# Designing a Minibinder for Cysteine Dioxygenase

A surface that mixes exposed hydrocarbon with charges of both signs poses a chemical problem: a binder must cover the greasy parts without cutting charged groups off from water or a partner. This site, on cysteine dioxygenase from a Rhodospirillaceae bacterium, presented such a mixture, largely on helices.

Target sequence: MDKLINTGECLSRGQAESYDLISDFCKSVGDLATNYSSAIIASKVPRLLTPLLVDNDFLLPEQRLLKGDDYEKYEIFLCPNDLFSVLAIVWPAGIYSPIHDHQTWCAFGVLEGEIEESKYALVNSQNNLCKANLTESVCHQKGAVTYMSSERNIHRIHNPGKDPAISIHVYGGNYKKIGANVDQIYNT

Starting 67-residue binder: MSVDDAPKIRLTVRLESEGLSASAAVDVPMPPEEADTPEGRVALDAARRALTHVLRRRLRRMRRARR

A model of the two together, with the target as the first chain:
């Protein structure tokens, strides 16, 4: 038994007064993950994630903090059966992620601010297997949701704004075992 | 999938009480034909509950401001 938590309950403000959107979300994703293929799970997570993005108050104040010059990741939920993970990521103004792909499916939504997502295509190069070219950029506003399958999806996240942004991420596995769901890093 | 390119269902909730009103909406990324599937109903119900929660909190603040 965990000294701080008797169960694997979600750490969120949404557990007060029988209001529990995060617990309902995690149950719904868990049901998908036990009954469907990863492609089907990934395509349906955005509609389940949308309700969380309506209410900013489910994150604890501690889950909104920046501790330095880079983005911070906060665990919201880790499925006991390693089926999926839920993280909050807090992005300082102007910060970029690496250009990367994923070992599993993932989805994310914007809780605060805006997030620019750039998509890339793998370059078929004899001398550099980790090169990718920009193909598309989309700026996601608060409430926007998107997903990527585990295959052929290379992207980069950027906070183009002047204030911190917050995104909620769902990964199709235990993020501690899959390197925060980053498989390969790419250069342009 | 991009929010800009996906079919969506717009859910709007309006609450009225004691001469006060508040409304909000959300776009749920879902093809309309999936709204009556079990999975679609779960998503729409969760969105309705989230909107209702936020609106009830907003109305409580507005009531307190009248005092």
């Amino acid at each position: 038994m965990d000294k701080l938590i008797n169960t694997g309950e979600c750490l969120s403000r949404g557990q007060a007064e029988s209001y529990d959107l995060i617990s309902d979300f995690c149950k719904s994703v868990g049901d998908l993950a036990t009954n469907y293929s990863s492609a089907i799970i990934a395509s349906k997570v955005p509609r389940l994630l949308t309700p969380l993005l309506v209410d900013n108050d489910f994150l604890l104040p501690e889950q909104r903090l920046l501790k330095g010059d880079d983005y911070e990741k906060y665990e919201i939920f880790l499925c006991p059966n390693d089926l999926f993970s839920v993280l909050a990521i807090v992005w300082p103004a102007g910060i970029y992620s690496p250009i990367h792909d994923h070992q599993t499916w993932c989805a994310f939504g914007v809780l605060e601010g805006e997030i620019e997502e750039s998509k890339y295509a793998l370059v078929n190069s004899q001398n550099n297997l980790c090169k990718a070219n920009l193909t598309e950029s989309v700026c996601h506003q608060k409430g926007a949701v998107t997903y990527m399958s585990s295959e052929r999806n290379i992207h980069r996240i950027h906070n183009p704004g002047k204030d911190p942004a917050i995104s909620i991420h769902v990964y199709g596995g235990n993020y501690k075992k899959i390197g925060a769901n980053v498989d390969q890093i790419y250069n342009t | 999938m991009s929010v800009d390119d996906a079919p969506k269902i717009r859910l709007t909730v309006r609450l009225e009480s004691e001469g006060l009103s508040a409304s909000a909406a959300v776009d749920v990324p879902m093809p309309p034909e999936e709204a009556d599937t079990p999975e679609g109903r779960v998503a729409l119900d969760a969105a309705r509950r989230a909107l209702t929660h936020v609106l009830r909190r907003r109305l409580r603040r507005m009531r307190r401001a009248r005092r």

Each mutant was built from, and compared with, the best design so far, called the reference. All structures and changes in binding were computed, and none was checked by measurement.

## Mutant 1

Four mutations fell in the binder's helix: E to R at position 39, A to N at 43, A to I at 47 and H to Y at 53. E39 had hydrogen-bonded to target Y36, while A43 lay against R47, A47 grazed P51 and H53 touched Y19.

The mutant ranked far lower, with no reliable binding mode. Crowding at the former alanines, or a new positive charge near target K44 and R47, may have been responsible.

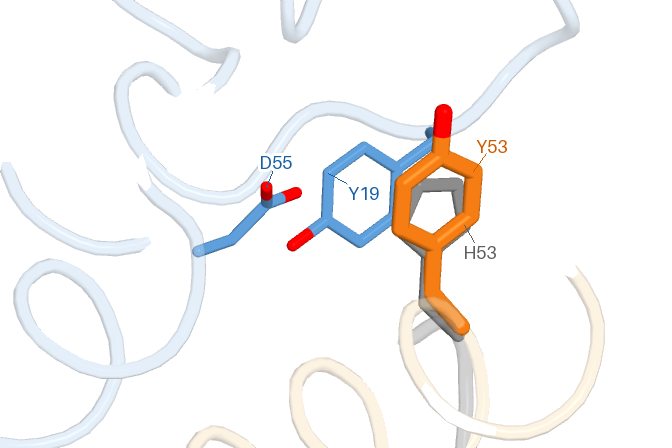
H to Y at position 53, overlaid on the reference pose near target Y19 and D55, with the old side chain gray, the new orange and target residues blue. The close-ups each come from a single predicted structure, whose polar contacts are dashed; the text follows the consensus of the predictions, so the two can differ.

## Mutant 2

The helix received D to S at position 45 and R to E at 61. D45 had no lasting target contact, and R61 only brushed target D57.

This pair ranked higher and became the reference. Neither new side chain engaged the target steadily, although binder H53 left Y19 to pack against and hydrogen-bond with E17. Any benefit was probably indirect.

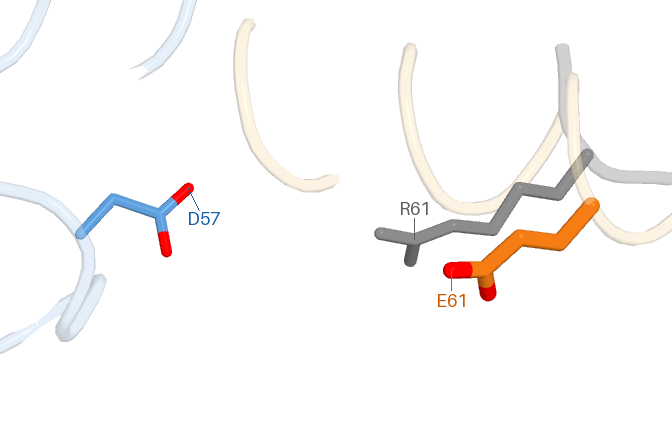
R to E at position 61, with target D57.

## Mutant 3

The mutations were D to E at position 4, V to D at 28, R to K at 48 and R to M at 49. Strand residue V28 had rested on target R47, and helical R49 formed a salt bridge with D24; the others had no steady contacts.

The design ranked far lower. It docked differently, with M49 against target I22, I76 and F77 and D28 out of contact. Losing the original packing and ion pair plausibly dislodged it.

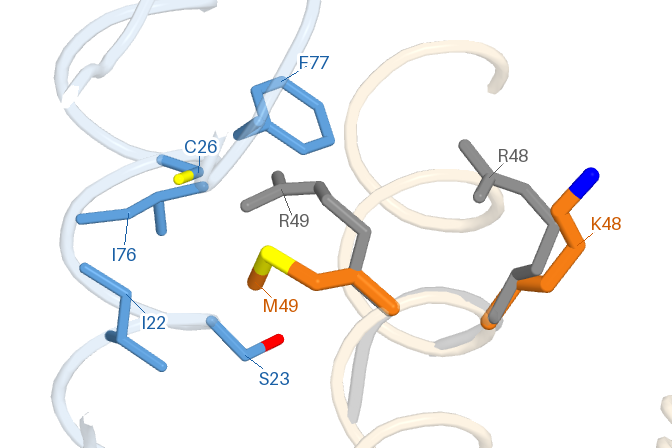
R to M at position 49 and R to K at 48, with the old binder overlaid on the new pose near target I22, I76 and F77.

## Mutant 4

P to L at position 29 accompanied V to T at 54. The proline, on the second strand, had nestled against target P46, R47, T50 and V145; the helical valine touched target V54 and D55.

A much lower ranking followed. The binder shifted, L29 retained only V145, T54 scarcely reached its neighbors, and binder A47 lost target P51. Leucine may have fitted poorly where the compact ring had sat.

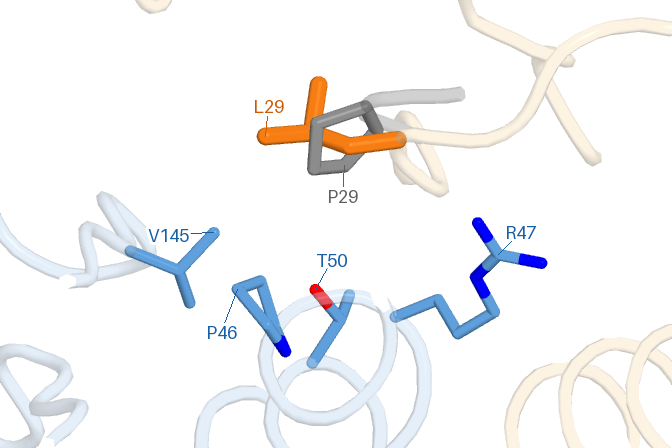
P to L at position 29, with target P46, R47, T50 and V145.

## Mutant 5

This mutant carried A to Q at position 43 and R to L at 56, both helical. A43 had lain against target R47, whereas R56 had no regular partner.

It ranked far lower, and no dependable complex emerged. As with asparagine earlier, a larger residue at 43 may have lacked room, though neither was tested alone.

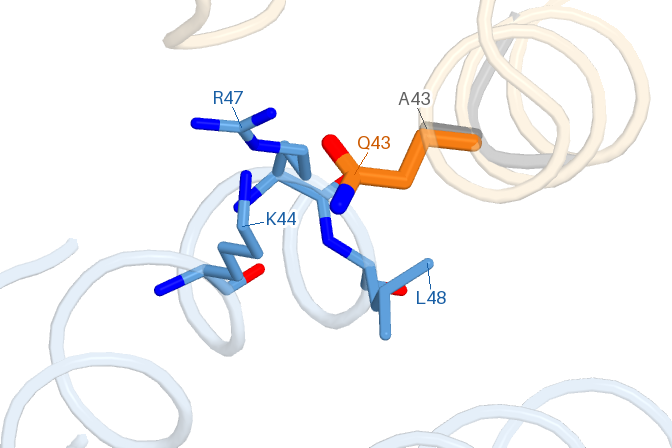
A to Q at position 43, overlaid on the reference pose near target K44, R47 and L48.

## Mutant 6

The mutations were D to E at position 4, H to N at 53, R to E at 58 and R to A at 64. Only H53 had a steady partner, target E17.

Ranking higher, this combination replaced the reference. N53 hydrogen-bonded to target D55, and loop residue E4 skimmed V138 and V145, while binder A47 lost its packing on P51. An amide donor suits a carboxylate, but the gain could not be assigned to one mutation.

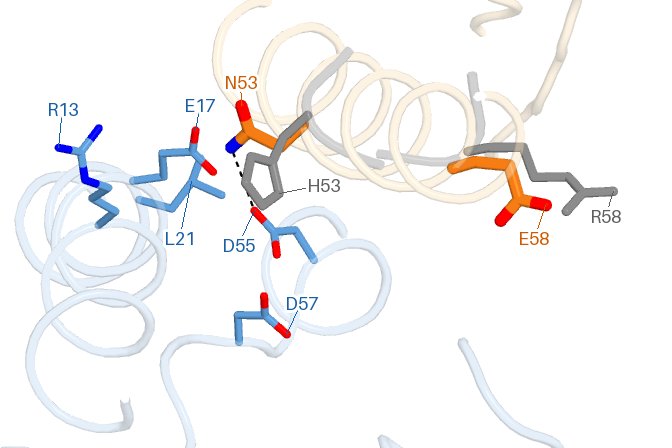
H to N at position 53 and R to E at 58, with target residues including E17 and D55.

## Mutant 7

E to L at position 34 and E to I at 39 joined A to I at 46 and R to D at 57. Loop residue E34 had formed salt bridges with target K44 and R47, E39 with K44, and R57 with E17, D55 and D57. A46 packed against P51.

The mutant ranked far lower and lacked a credible pose. It had probably lost charge complementarity at both ends of the site, with aspartate now facing acids.

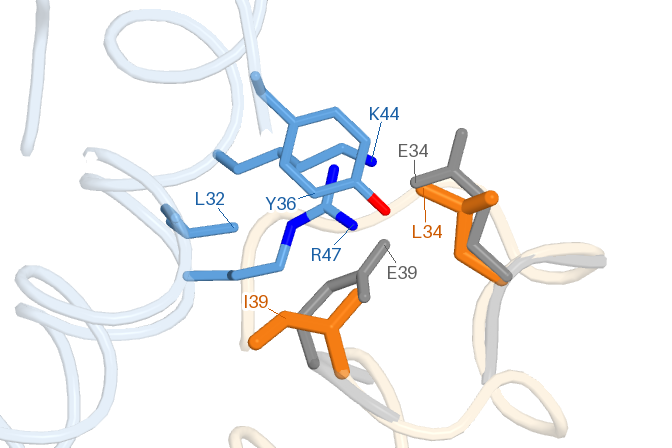
E to L at position 34 and E to I at 39, overlaid on the reference pose near target K44 and R47.

## Mutant 8

P to V at position 29 was paired with V to N at 54. The proline had contacted target P46, R47 and V145, and the valine target V54 and D55.

The ranking was essentially unchanged, and the reference stayed. V29 only grazed R47 and binder N53 lost D55, but N54 hydrogen-bonded to the backbone of target V54 and N56. Binder E39 also reached L32 and L48, and V42 reached D24. These gains may have offset the losses.

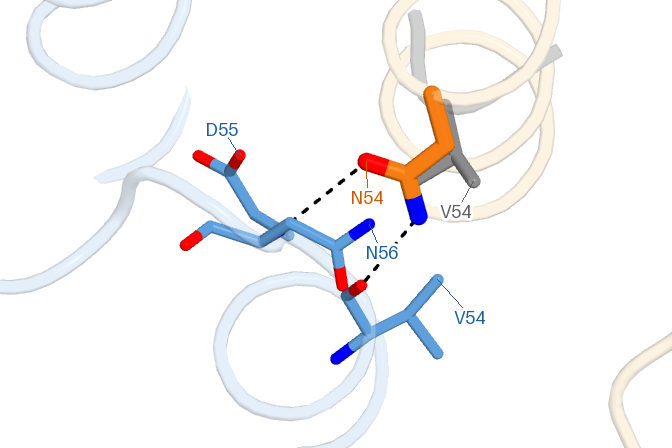
V to N at position 54, with target V54, D55 and N56.

## Mutant 9

The mutations were K to H at position 8, I to V at 9, M to L at 30 and E back to R at 58. Only M30, in a loop, had steadily touched the target, at R47.

This design ranked lower. L30 kept that contact, but the binder shifted: M1 gained hydrogen bonds to target T146 and Y147, and E39 to Y36, while P29 lost V145 and R49 lost L21. The contacts did not identify the cause.

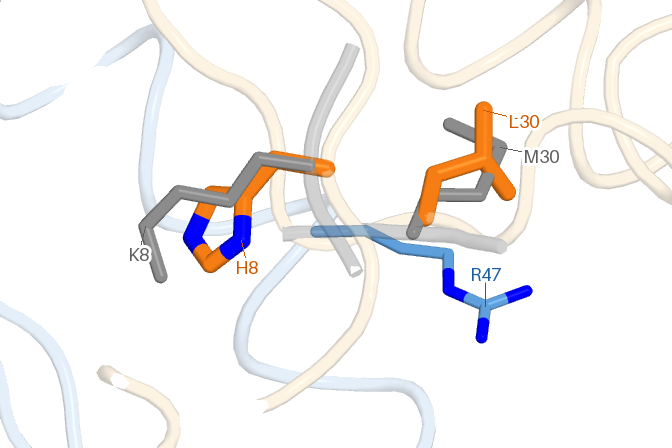
M to L at position 30 and K to H at 8, with target R47.

## Mutant 10

The second strand received V to E at position 28 and P to Y at 29. Both originals had leaned on target R47, the proline also on P46 and V145.

The mutant ranked far lower, with no trustworthy placement. Tyrosine was possibly too bulky, and an acid at 28, despite the nearby arginine, again appeared a poor substitute for nonpolar packing.

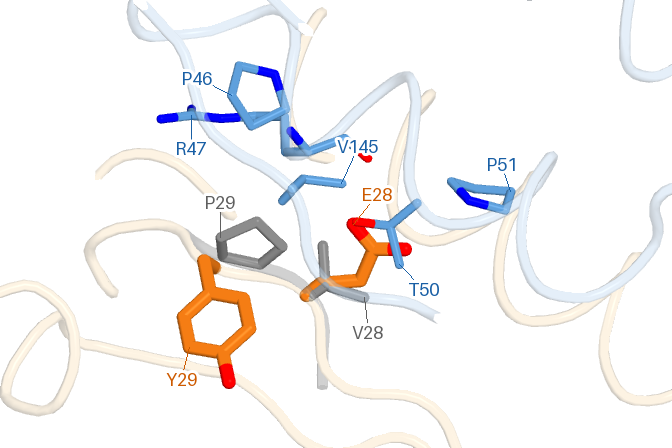
V to E at position 28 and P to Y at 29, overlaid on the reference pose near target P46, R47 and V145.

## Mutant 11

A to K at position 47 came with R to N at 49. The alanine had just reached target P51; the arginine lay along L21 and paired with D24.

Together they ranked far lower, leaving the pose uncertain. Asparagine lacked arginine's reach and charge, and lysine may have crowded the target helix.

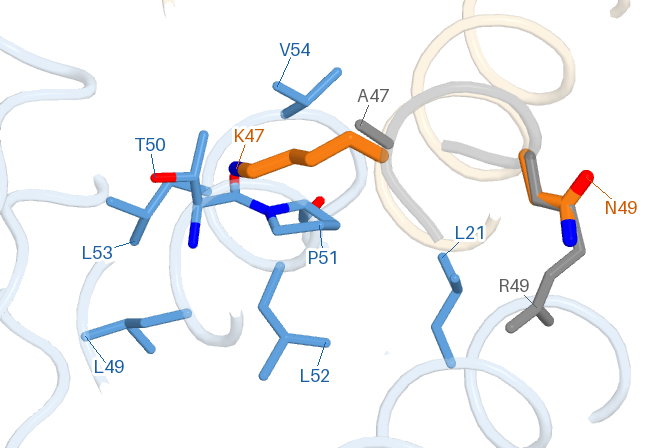
A to K at position 47 and R to N at 49, overlaid on the reference pose near target L21, P51 and V54.

## Mutant 12

The mutation E to Q was made at positions 34 and 39. Both glutamates had paired with target K44, and E34 also with R47.

The result ranked far lower, without a convincing complex. Because glutamine preserves size while removing charge, this patch seemed to require an acidic partner.

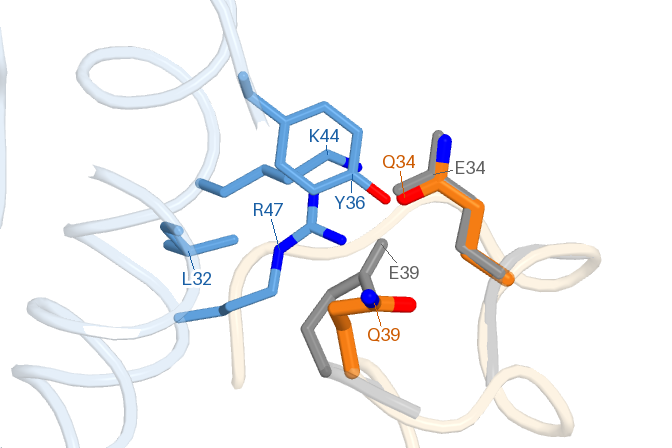
E to Q at positions 34 and 39, overlaid on the reference pose near target K44 and R47.

## Mutant 13

A to G at position 6, in a loop, was combined with R to E at 14, on the first strand. Neither original residue had a lasting target contact.

The pair ranked higher and was carried forward as the reference. The replacements made no steady contacts either, so the interface offered no explanation.

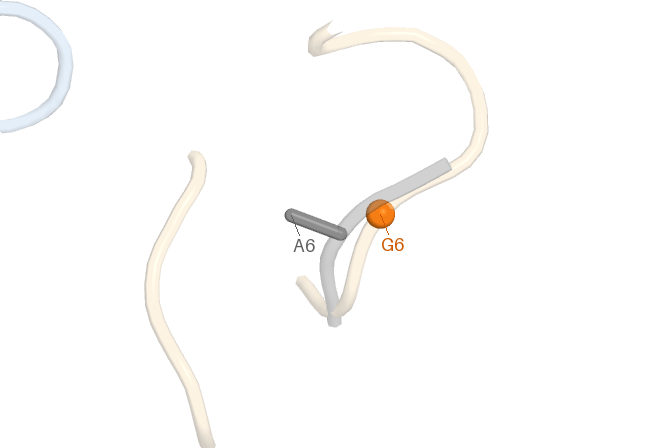
A to G at position 6, with no target residue near enough to draw.

## Mutant 14

The helix received V to L at position 54 and R to Y at 60. The valine had touched target V54 and D55, while R60 had no steady partner.

This mutant ranked lower. L54 kept target V54 but lost D55, and Y60 found no partner. Leucine may have fitted less well, although tyrosine's role was unresolved.

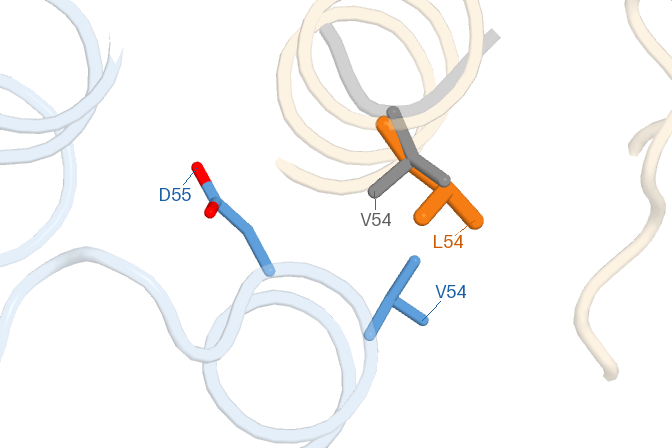
V to L at position 54, with target V54 and D55.

## Mutant 15

The mutations were P to Q at position 29 and N to Y at 53. P29 had contacted target P46, R47, T50 and V145; N53 touched E17 and hydrogen-bonded to D55.

The design ranked far lower. Q29 retained only V145, Y53 lay against S18 and D55 without the hydrogen bond, and binder R49 lost L21. Both larger residues apparently fitted poorly.

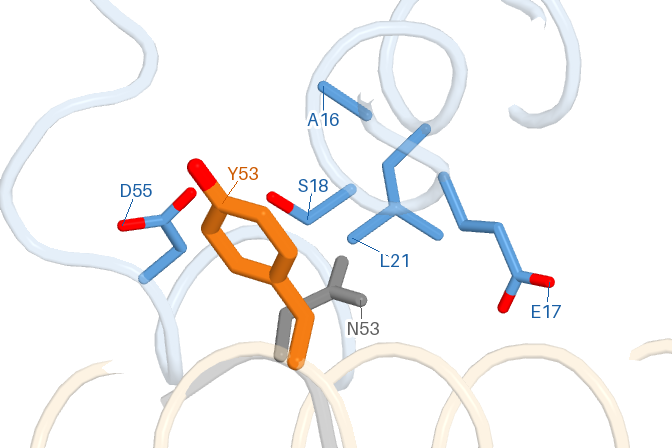
N to Y at position 53, with target residues including E17, S18 and D55.

## Mutant 16

E to D at position 34 accompanied E to Q at 39. E34 had paired with target K44 and R47, and E39 with K44.

The mutant ranked about level with the reference, which was retained. D34 preserved the salt bridges, while Q39 packed against L32. Comparison with mutant 12, despite a slightly different background, suggested that the charge at 34 was the one that mattered.

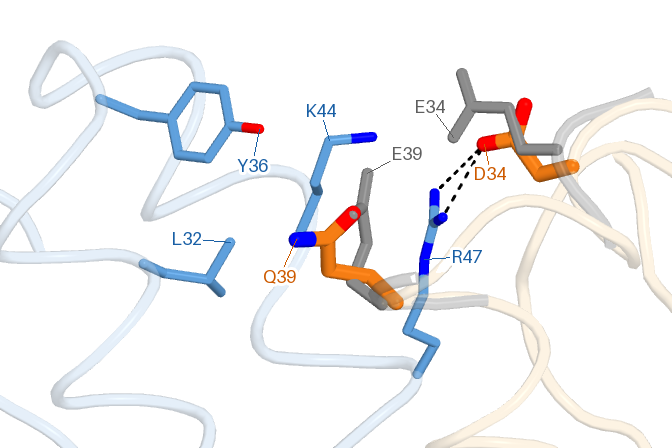
E to D at position 34 and E to Q at 39, with target L32, Y36, K44 and R47.

## What the target favored

The best design was mutant 13, which also carried the mutations of mutants 2 and 6. It ranked far higher than the start and had a confidently predicted interface.

Final sequence: MSVEDGPKIRLTVELESEGLSASAAVDVPMPPEEADTPEGRVALSAARRALTNVLRRELREMRAARR

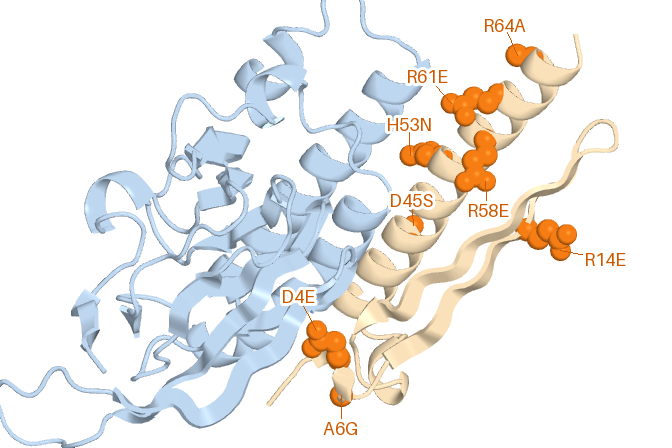
The final complex, with the target pale blue, the binder pale orange and side chains differing from the start as orange spheres.

The predictions favored an acid at binder position 34, either E or D, facing target K44 and R47; position 39 tolerated glutamine alongside D34. They also favored arginines at 49, against L21 and D24, and at 57, against D55 and D57, with asparagine at 53 donating a hydrogen bond to D55.

Between these charged regions, compact nonpolar residues were preferred: binder V28 and P29 around target R47, alanines at 43, 46, 47 and 50 along the stretch from R47 to V54, and valine at 54 against target V54. Valine at 29 and asparagine at 54 were tolerated together.

Since mutations always came in groups, individual preferences remained inferences. The predictions argued against acids at 28, large residues at 29, tyrosine at 53, enlarging the interface alanines, and removing the charges at 34, 49 or 57.